Side-chain replacements in an antibody Fv modelled against a YCII-related protein

The target was a YCII-related domain-containing protein from Actinomycetes.

Target sequence: MFHVLKSTYLQPPDIVNQTRPAHLEWLKGEVAAGRIVLAGRLEDETGAVLITGDISADEARAIVDDDPYTAAEVARYELTPFNGAFRAPGL

Starting Fv, numbered sequentially along each chain: VH: EVTLKESGPALVKPTQTLTLTCTFSGFSLDEKGGDVGWIRQPPGKALEWLANIIHNDMKFYNPSLKNRLTISKDTSKNQVVLTMTNMDPVDTATYYCARIYSLEDDVWGQGTMVTVSS VL: DIQMTQSPSSLSASVGDRVTITCLASEDVFNELAWYQQKPGKAPKLLIYAASKLQSGVPSRFSGSGSGTDYTLTISSLQPEDFATYYCQQYYELPYTFGGGTKVEIK

This is the structural model for those sequences.
């Protein structure tokens, strides 16, 4: 299954940004591993959307639990699985 | 009122370890939003970010200096300590501690000049 | 590392002039960009954050604009207290990096 990982920030942007260097390093690792295939901050800056590759629900939970934002308590995630029936080349 | 003040030696010899202390007041480093960073400025040159420590003890270092820097906090004393090993004359700079990610409370110390020479 | 190229390195201007300073990032910094003012012997002071947001207590003659890799600080009508060195800084990713500075001098 593919997953939408939607984060909502729990603190003002300046407080979230204190943890963002660790979050970006974690995200680069997840992208390099192919577990995350697309990620970006929402236009209104209230959170972010991450799209996983084809992984299990347990793997998707592990990804969000390892996000430094979770440890710093500055974001929470909502996970939505989908079957990925139509894919761009390379997914 | 948030204040920060740097303290440490004004003169260091090449190869020695520099230890700088930032003493702060007006905020808690252990509460969410607590942060202290270190920035340096060589005479007549641009600012260079060195390190940060935040409320949950996460630490961030400039990769160009990665094996030379250590940052720590002592919240009982309202202090943050920066250690920089193997000092060289090119490290001569004014060193600032600051809250640079707390945009409402952008506050810097006055800076301390550190000269590295024989 | 994201390199910040700031121009001009210096400029001369008169009170009342409009001053424009530019900052080029080597890659997109997604508006995570700040502008600082620094006077001799003093610590930097934040003017603009998030590319265009004015810090509390900063006069409205200061403004920031731009996106992507190209950012601009504008002083709409230069005042005697504005003669200083100005720095841009990206805080999008580590290492956080500063521009080389722009010294604004009296003509």
């Amino acid at each position: 299954m593919f997953h939408v990982l939607k984060s909502t920030y729990l603190q003002p942007p300046d407080i979230v940004n204190q943890t963002r260097p660790a979050h970006l390093e974690w995200l680069k690792g997840e992208v390099a591993a192919g577990r995350i295939v697309l990620a970006g901050r929402l236009e209104d800056e209230t959170g972010a959307v991450l799209i996983t590759g084809d992984i299990s629900a347990d793997e998707a939970r592990a990804i969000v639990d390892d996000d430094p934002y979770t440890a710093a308590e500055v974001a929470r995630y909502e996970l939505t699985p989908f079957n990925g029936a139509f894919r761009a080349p390379g997914l | 009122e948030v204040t920060l003040k740097e303290s440490g030696p004004a003169l260091v010899k090449p190869t020695q370890t520099l230890t700088l202390t930032c003493t702060f007041s007006g905020f808690s480093l252990d509460e969410k939003g607590g942060d202290v960073g270190w920035i340096r400025q060589p005479p007549g040159k641009a600012l260079e970010w060195l390190a940060n420590i935040i409320h949950n003890d996460m630490k961030f270092y400039n990769p160009s200096l990665k094996n030379r820097l250590t940052i720590s906090k002592d919240t009982s004393k309202n202090q943050v300590v920066l250690t920089m090993t193997n000092m060289d004359p090119v490290d001569t700079a004014t060193y600032y501690c600051a809250r640079i990610y707390s945009l409402e409370d952008d506050v810097w110390g006055q800076g301390t000049m550190v000269t590295v020479s024989s | 590392d994201i390199q910040m190229t700031q121009s001009p390195s210096s400029l001369s201007a008169s009170v009342g002039d409009r001053v424009t300073i530019t900052c080029l990032a080597s890659e997109d910094v997604f508006n995570e960009l700040a502008w600082y003012q620094q006077k001799p012997g003093k610590a930097p002071k934040l003017l603009i954050y998030a590319a265009s947001k004015l810090q509390s207590g900063v006069p409205s003659r200061f403004s920031g604009s731009g996106s992507g890799t190209d950012y601009t600080l504008t002083i709409s009508s230069l005042q005697p207290e504005d003669f200083a060195t100005y720095y841009c800084q990206q805080y999008y990713e580590l290492p956080y990096t500063f521009g080389g500075g722009t010294k604004v001098e009296i003509k």

All structures and binding effects were computed, not measured, with each variant judged by a model's rating of its interface.

The first variant carried light-chain L94I, in CDR-L3, where Leu94 rested against target Pro21. The result was a predicted gain, and this variant became the baseline. Ile94 also lay against Pro21, while light-chain Tyr96 lost its close contact with that proline. Branching nearer the backbone may have suited the proline ring, although the contacts alone did not explain the gain.

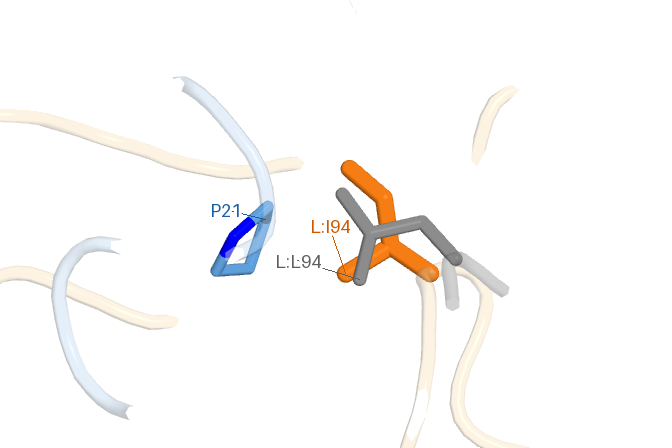
Light-chain L94I beside target Pro21, with the old side chain in gray, the new one in orange and the target in blue. Here and below, any dashes link polar atoms that lie close in one sampled model; a bond that most other predictions lack is treated as absent in the text.

Heavy-chain Y101G removed a CDR-H3 side chain that only grazed target Asp14 and Gln18. Predicted binding was essentially unchanged, and the baseline was kept. Gly101 retained a marginal contact with Asp14, and the tolerance of so large a truncation suggested that the ring contributed little.

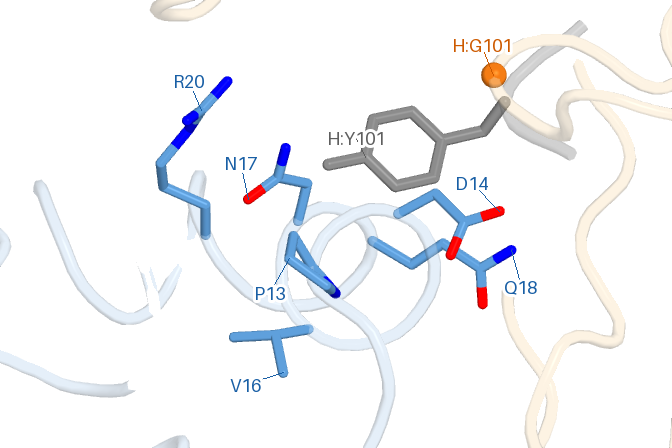
Heavy-chain Y101G with nearby target residues, including Asp14, Asn17 and Gln18.

In CDR-L1, light-chain E32Y replaced a glutamate that hydrogen-bonded to target Asn17 and met target Arg20 through both packing and a salt bridge. The variant was comparable by the score and was not adopted. Tyr32 lay against target Asn17 and Arg41 and hydrogen-bonded to the latter, while heavy-chain Lys32 and Ile54 gained packing with target Glu73 and Thr19, respectively. These contacts may have offset the lost charge pair.

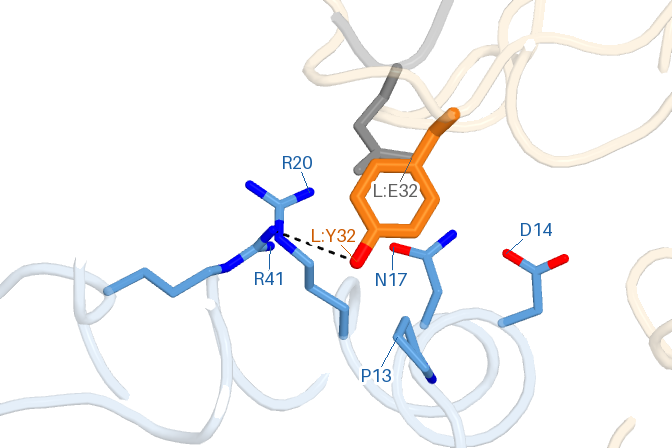
Light-chain E32Y among target residues that include Asn17, Arg20 and Arg41.

Heavy-chain L103F enlarged a CDR-H3 leucine that had no consistent contact with the target. Predicted binding stayed about level, so leucine was retained. Phe103 only brushed target Asp14, apparently leaving its ring with little surface to bury.

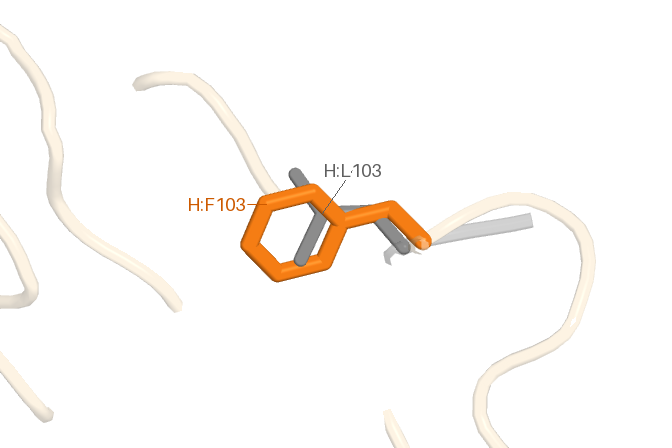
Heavy-chain L103F, with no target residue near enough to be drawn.

Light-chain Y91F removed the hydroxyl from a CDR-L3 tyrosine whose backbone hydrogen-bonded to target Arg20. The replacement was predicted to be neutral and was not carried forward. Phe91 made the same bond, and heavy-chain Lys32 gained packing with target Glu73. A main-chain interaction presumably had no need of the hydroxyl.

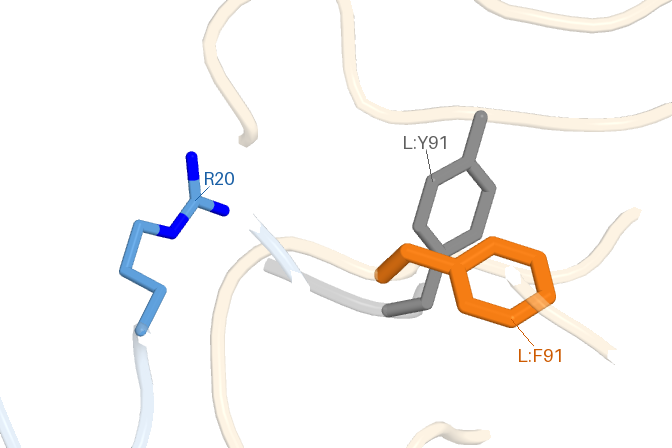
Light-chain Y91F next to target Arg20.

Further along CDR-L3, light-chain Y96W replaced a tyrosine that now made only glancing contact with target Pro21. Predicted binding was weaker, and Tyr96 stayed. Trp96 packed against Pro21, and heavy-chain Asp35 gained a hydrogen bond to target Gln18, so the contacts did not account for the loss. The larger indole may have been difficult to accommodate among the neighboring antibody loops.

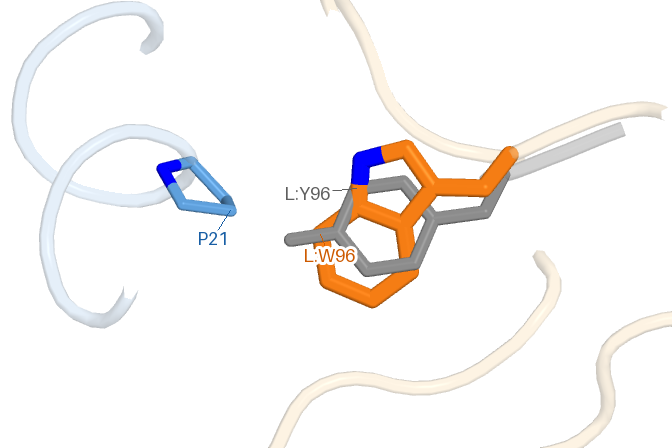
Light-chain Y96W next to target Pro21.

Heavy-chain M58R altered a CDR-H2 methionine that lay against target Thr19 and Pro68. A large predicted loss followed, and the variant was set aside. The model could no longer place the Fv on the target reliably, so no new contacts could be assigned. A plausible cause was the cost of putting a charged, strongly hydrated group where a nonpolar side chain had fitted against uncharged residues.

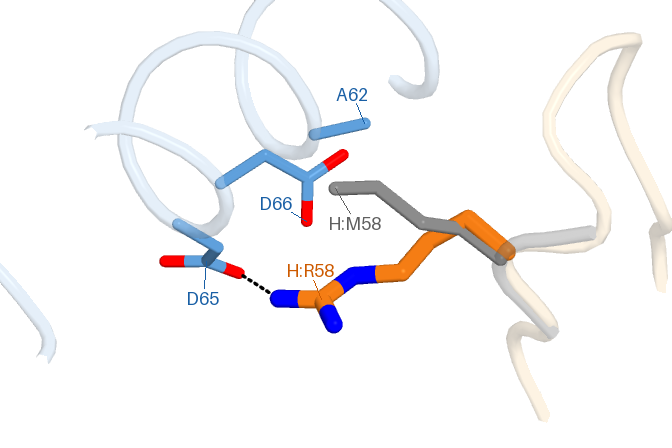
Heavy-chain M58R with target Ala62, Asp65 and Asp66, the earlier Fv being superposed on the variant's pose.

In CDR-H1, heavy-chain K32R exchanged a lysine that leaned on target Gln11 and formed a salt bridge with target Glu73. The score hardly distinguished the variant from the baseline, which was kept. Arg32 reproduced both interactions, suggesting that either long, positively charged side chain could serve here.

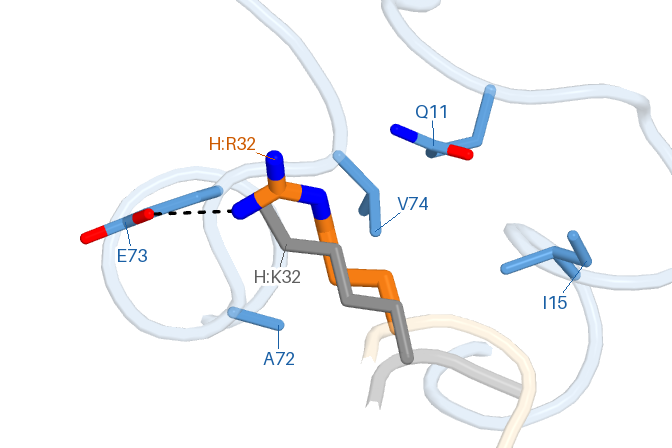
Heavy-chain K32R with target residues that include Gln11, Ile15 and Glu73.

Heavy-chain F60L replaced a CDR-H2 phenylalanine that covered target Pro21 and Ala22. This variant was far inferior by the score, and the baseline stood. Its binding orientation was too uncertain for contacts to be interpreted. Because leucine is itself hydrophobic, the result suggested that this patch of target helix called for the size or flat face of an aromatic ring.

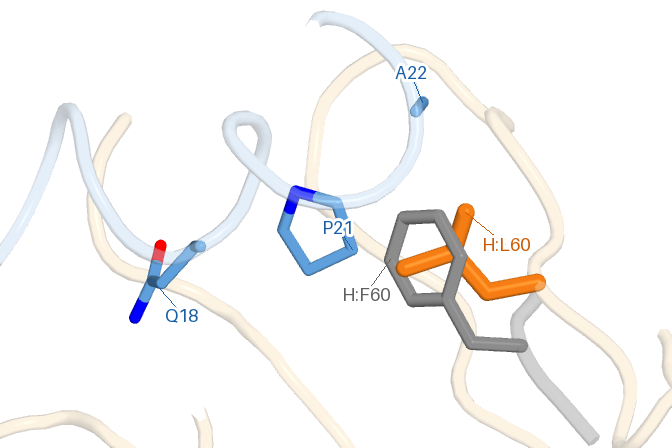
Heavy-chain F60L beside target Gln18, Pro21 and Ala22.

Light-chain E93D shortened a CDR-L3 glutamate that formed a salt bridge with target Lys28. The replacement was predicted to boost binding and joined L94I in the baseline. Asp93 kept the salt bridge and also rested against target Leu24, while heavy-chain Met58 lost its contact with target Pro68. With one methylene fewer, the acid may have held the same charge pair closer to the helix and with less flexibility to give up.

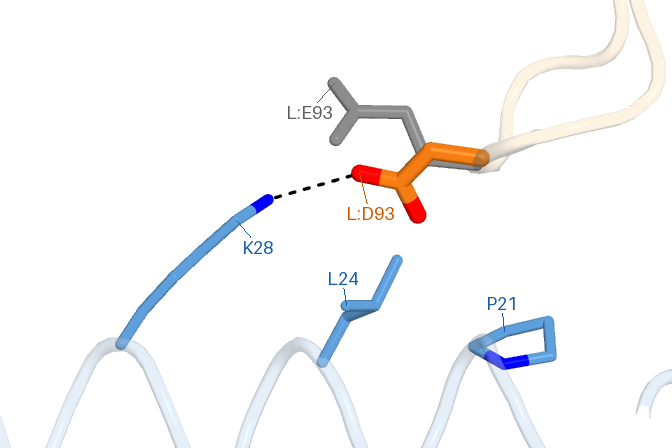
Light-chain E93D near target Pro21, Leu24 and Lys28.

Light-chain D93R then reversed the charge of this aspartate, which was in contact with target Leu24 and Lys28. The outcome was a predicted loss, so Asp93 remained. Arg93 placed a positive charge close to Lys28, and neighboring light-chain Tyr92 no longer packed against target Arg20. Trading attraction for repulsion was the likely cause, consistent with both acidic residues having paired with the lysine.

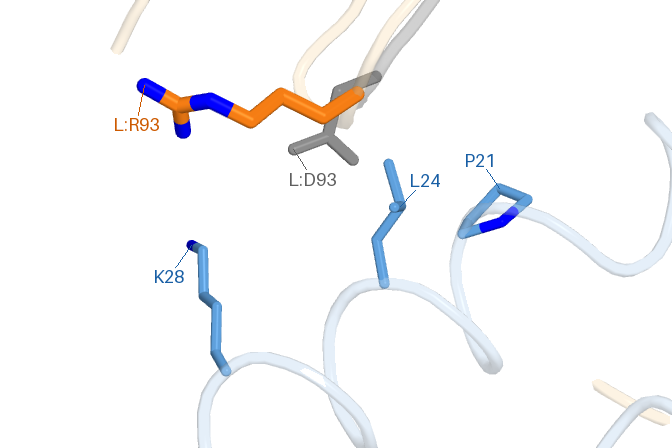
Light-chain D93R near target Pro21, Leu24 and Lys28.

At the adjacent position, light-chain Y92D replaced a tyrosine that lay across target Arg20 and Leu24 and hydrogen-bonded to Arg20 through its backbone. Predicted binding was weaker, and the tyrosine was retained. Asp92 preserved the backbone bond and formed a salt bridge with Arg20, but the ring's packing was gone, and light-chain Glu32 lost both its packing and its salt bridge with that arginine. The new acid thus appeared to displace an existing partner of Arg20 while leaving nonpolar surface uncovered.

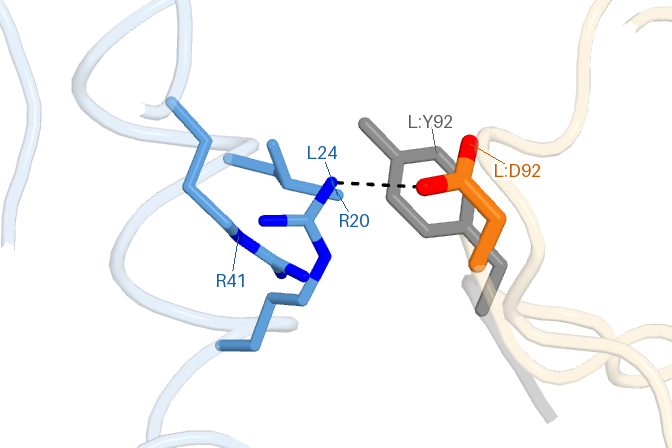
Light-chain Y92D with target Arg20, Leu24 and Arg41.

Heavy-chain K32R was examined again on the baseline containing light-chain Asp93, in which heavy-chain Lys32 lay along target Gln11 and Ile15 without a salt bridge. There was no appreciable predicted change, and lysine was kept. Arg32 maintained both contacts and added a hydrogen bond to the backbone of target Ala72. That bond may have offered little advantage over hydrogen bonding to water.

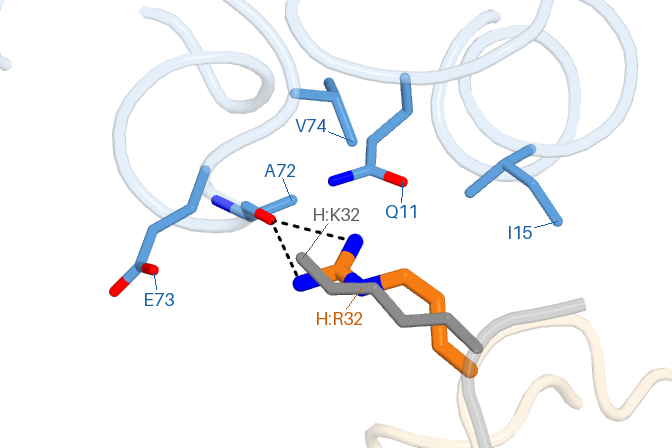
Heavy-chain K32R with target residues that include Gln11, Ile15 and Ala72.

Also in CDR-H1, heavy-chain D35V put a nonpolar residue in place of an aspartate that sat against target Gln18. The two were roughly equivalent by the score, leaving the baseline as it was. Val35 touched the same glutamine, which suggested that a compact side chain sufficed for this contact whether or not it was charged.

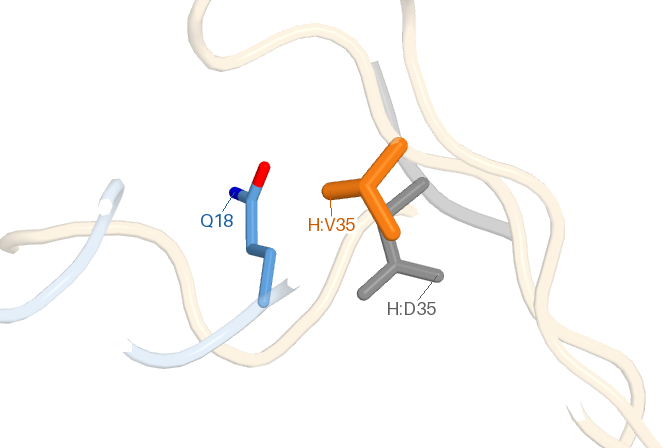
Heavy-chain D35V next to target Gln18.

Heavy-chain L103F was repeated on the current baseline, where Leu103 now rested against target Asp14. Predicted binding was about the same, and the replacement was not adopted. Phe103 made only slight contact with Asp14. Loosening the contact probably cost little because neither hydrophobic side chain complemented a carboxylate.

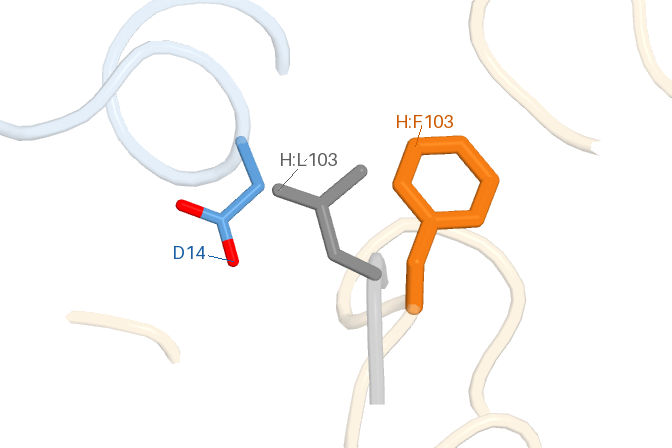
Heavy-chain L103F next to target Asp14.

Light-chain F30R replaced a CDR-L1 phenylalanine that just reached target Arg41. It was predicted to diminish binding, so Phe30 stayed. Arg30 found no consistent partner on the target, and light-chain Glu32 lost its salt bridge with Arg41. An added positive charge near that arginine may have repelled it or competed with it for the glutamate.

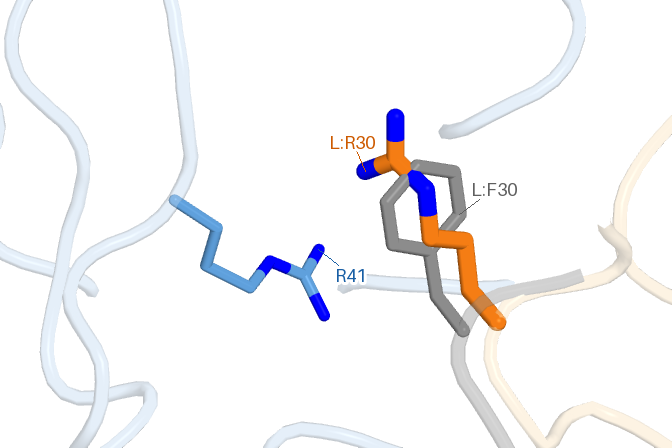
Light-chain F30R beside target Arg41.

In CDR-H2, heavy-chain H55W enlarged a histidine that only skimmed target Gln18. Predicted binding was stronger, and the variant became the baseline. Trp55 hydrogen-bonded to Gln18 and reached across to pack against target Ala72 and Val74, while heavy-chain Ile54 gained contact with target Thr19. The indole probably suited this site because it combined a hydrogen-bond donor with a ring system broad enough to cover nonpolar surface beyond the histidine's reach.

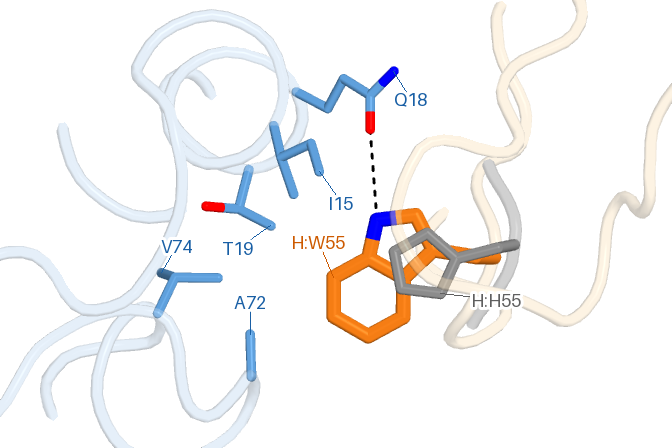
Heavy-chain H55W among target residues that include Gln18, Ala72 and Val74.

The best design overall combined light-chain L94I+E93D with heavy-chain H55W. It was far superior to the starting Fv by the score, although its interface was predicted with only moderate confidence.

Final Fv: VH: EVTLKESGPALVKPTQTLTLTCTFSGFSLDEKGGDVGWIRQPPGKALEWLANIIWNDMKFYNPSLKNRLTISKDTSKNQVVLTMTNMDPVDTATYYCARIYSLEDDVWGQGTMVTVSS VL: DIQMTQSPSSLSASVGDRVTITCLASEDVFNELAWYQQKPGKAPKLLIYAASKLQSGVPSRFSGSGSGTDYTLTISSLQPEDFATYYCQQYYDIPYTFGGGTKVEIK

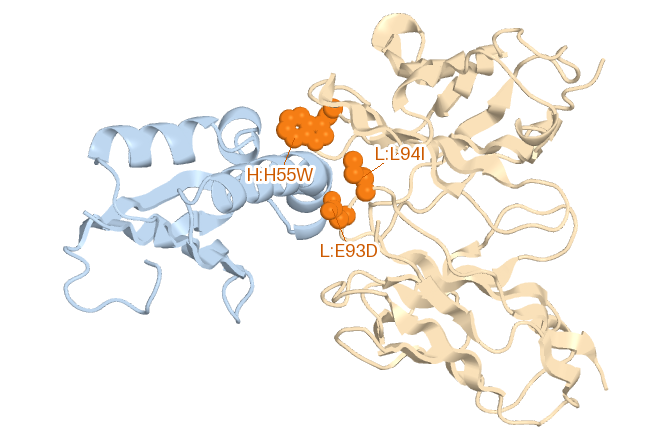
The whole final complex, with the target in pale blue, the Fv in pale orange and the side chains that differ from the start as orange spheres.

Taken together, the predictions favored a binder that covered the target's helical stretch from Gln18 to Lys28, mainly with CDR-H2 and CDR-L3. On the heavy-chain side, they favored tryptophan at position 55 to span target Gln18, Ala72 and Val74, a nonpolar residue such as methionine at 58 against target Thr19, and an aromatic ring at 60 over target Pro21 and Ala22. On the light-chain side, they favored tyrosine at 92 across target Arg20 and Leu24, a short acid at 93 opposite target Lys28, and isoleucine over leucine at 94 against Pro21. Light-chain backbone groups at 91 and 92 also held Arg20. Heavy-chain positions 32, 35, 101 and 103 and light-chain positions 32 and 91 tolerated the replacements tried.

The predictions most strongly disfavored arginine at heavy-chain position 58 and leucine at heavy-chain position 60. In the light chain, they argued against positive charge at 30 or 93, near target Arg41 and Lys28, against trading the ring at 92 for an acid, and against enlarging Tyr96 to tryptophan.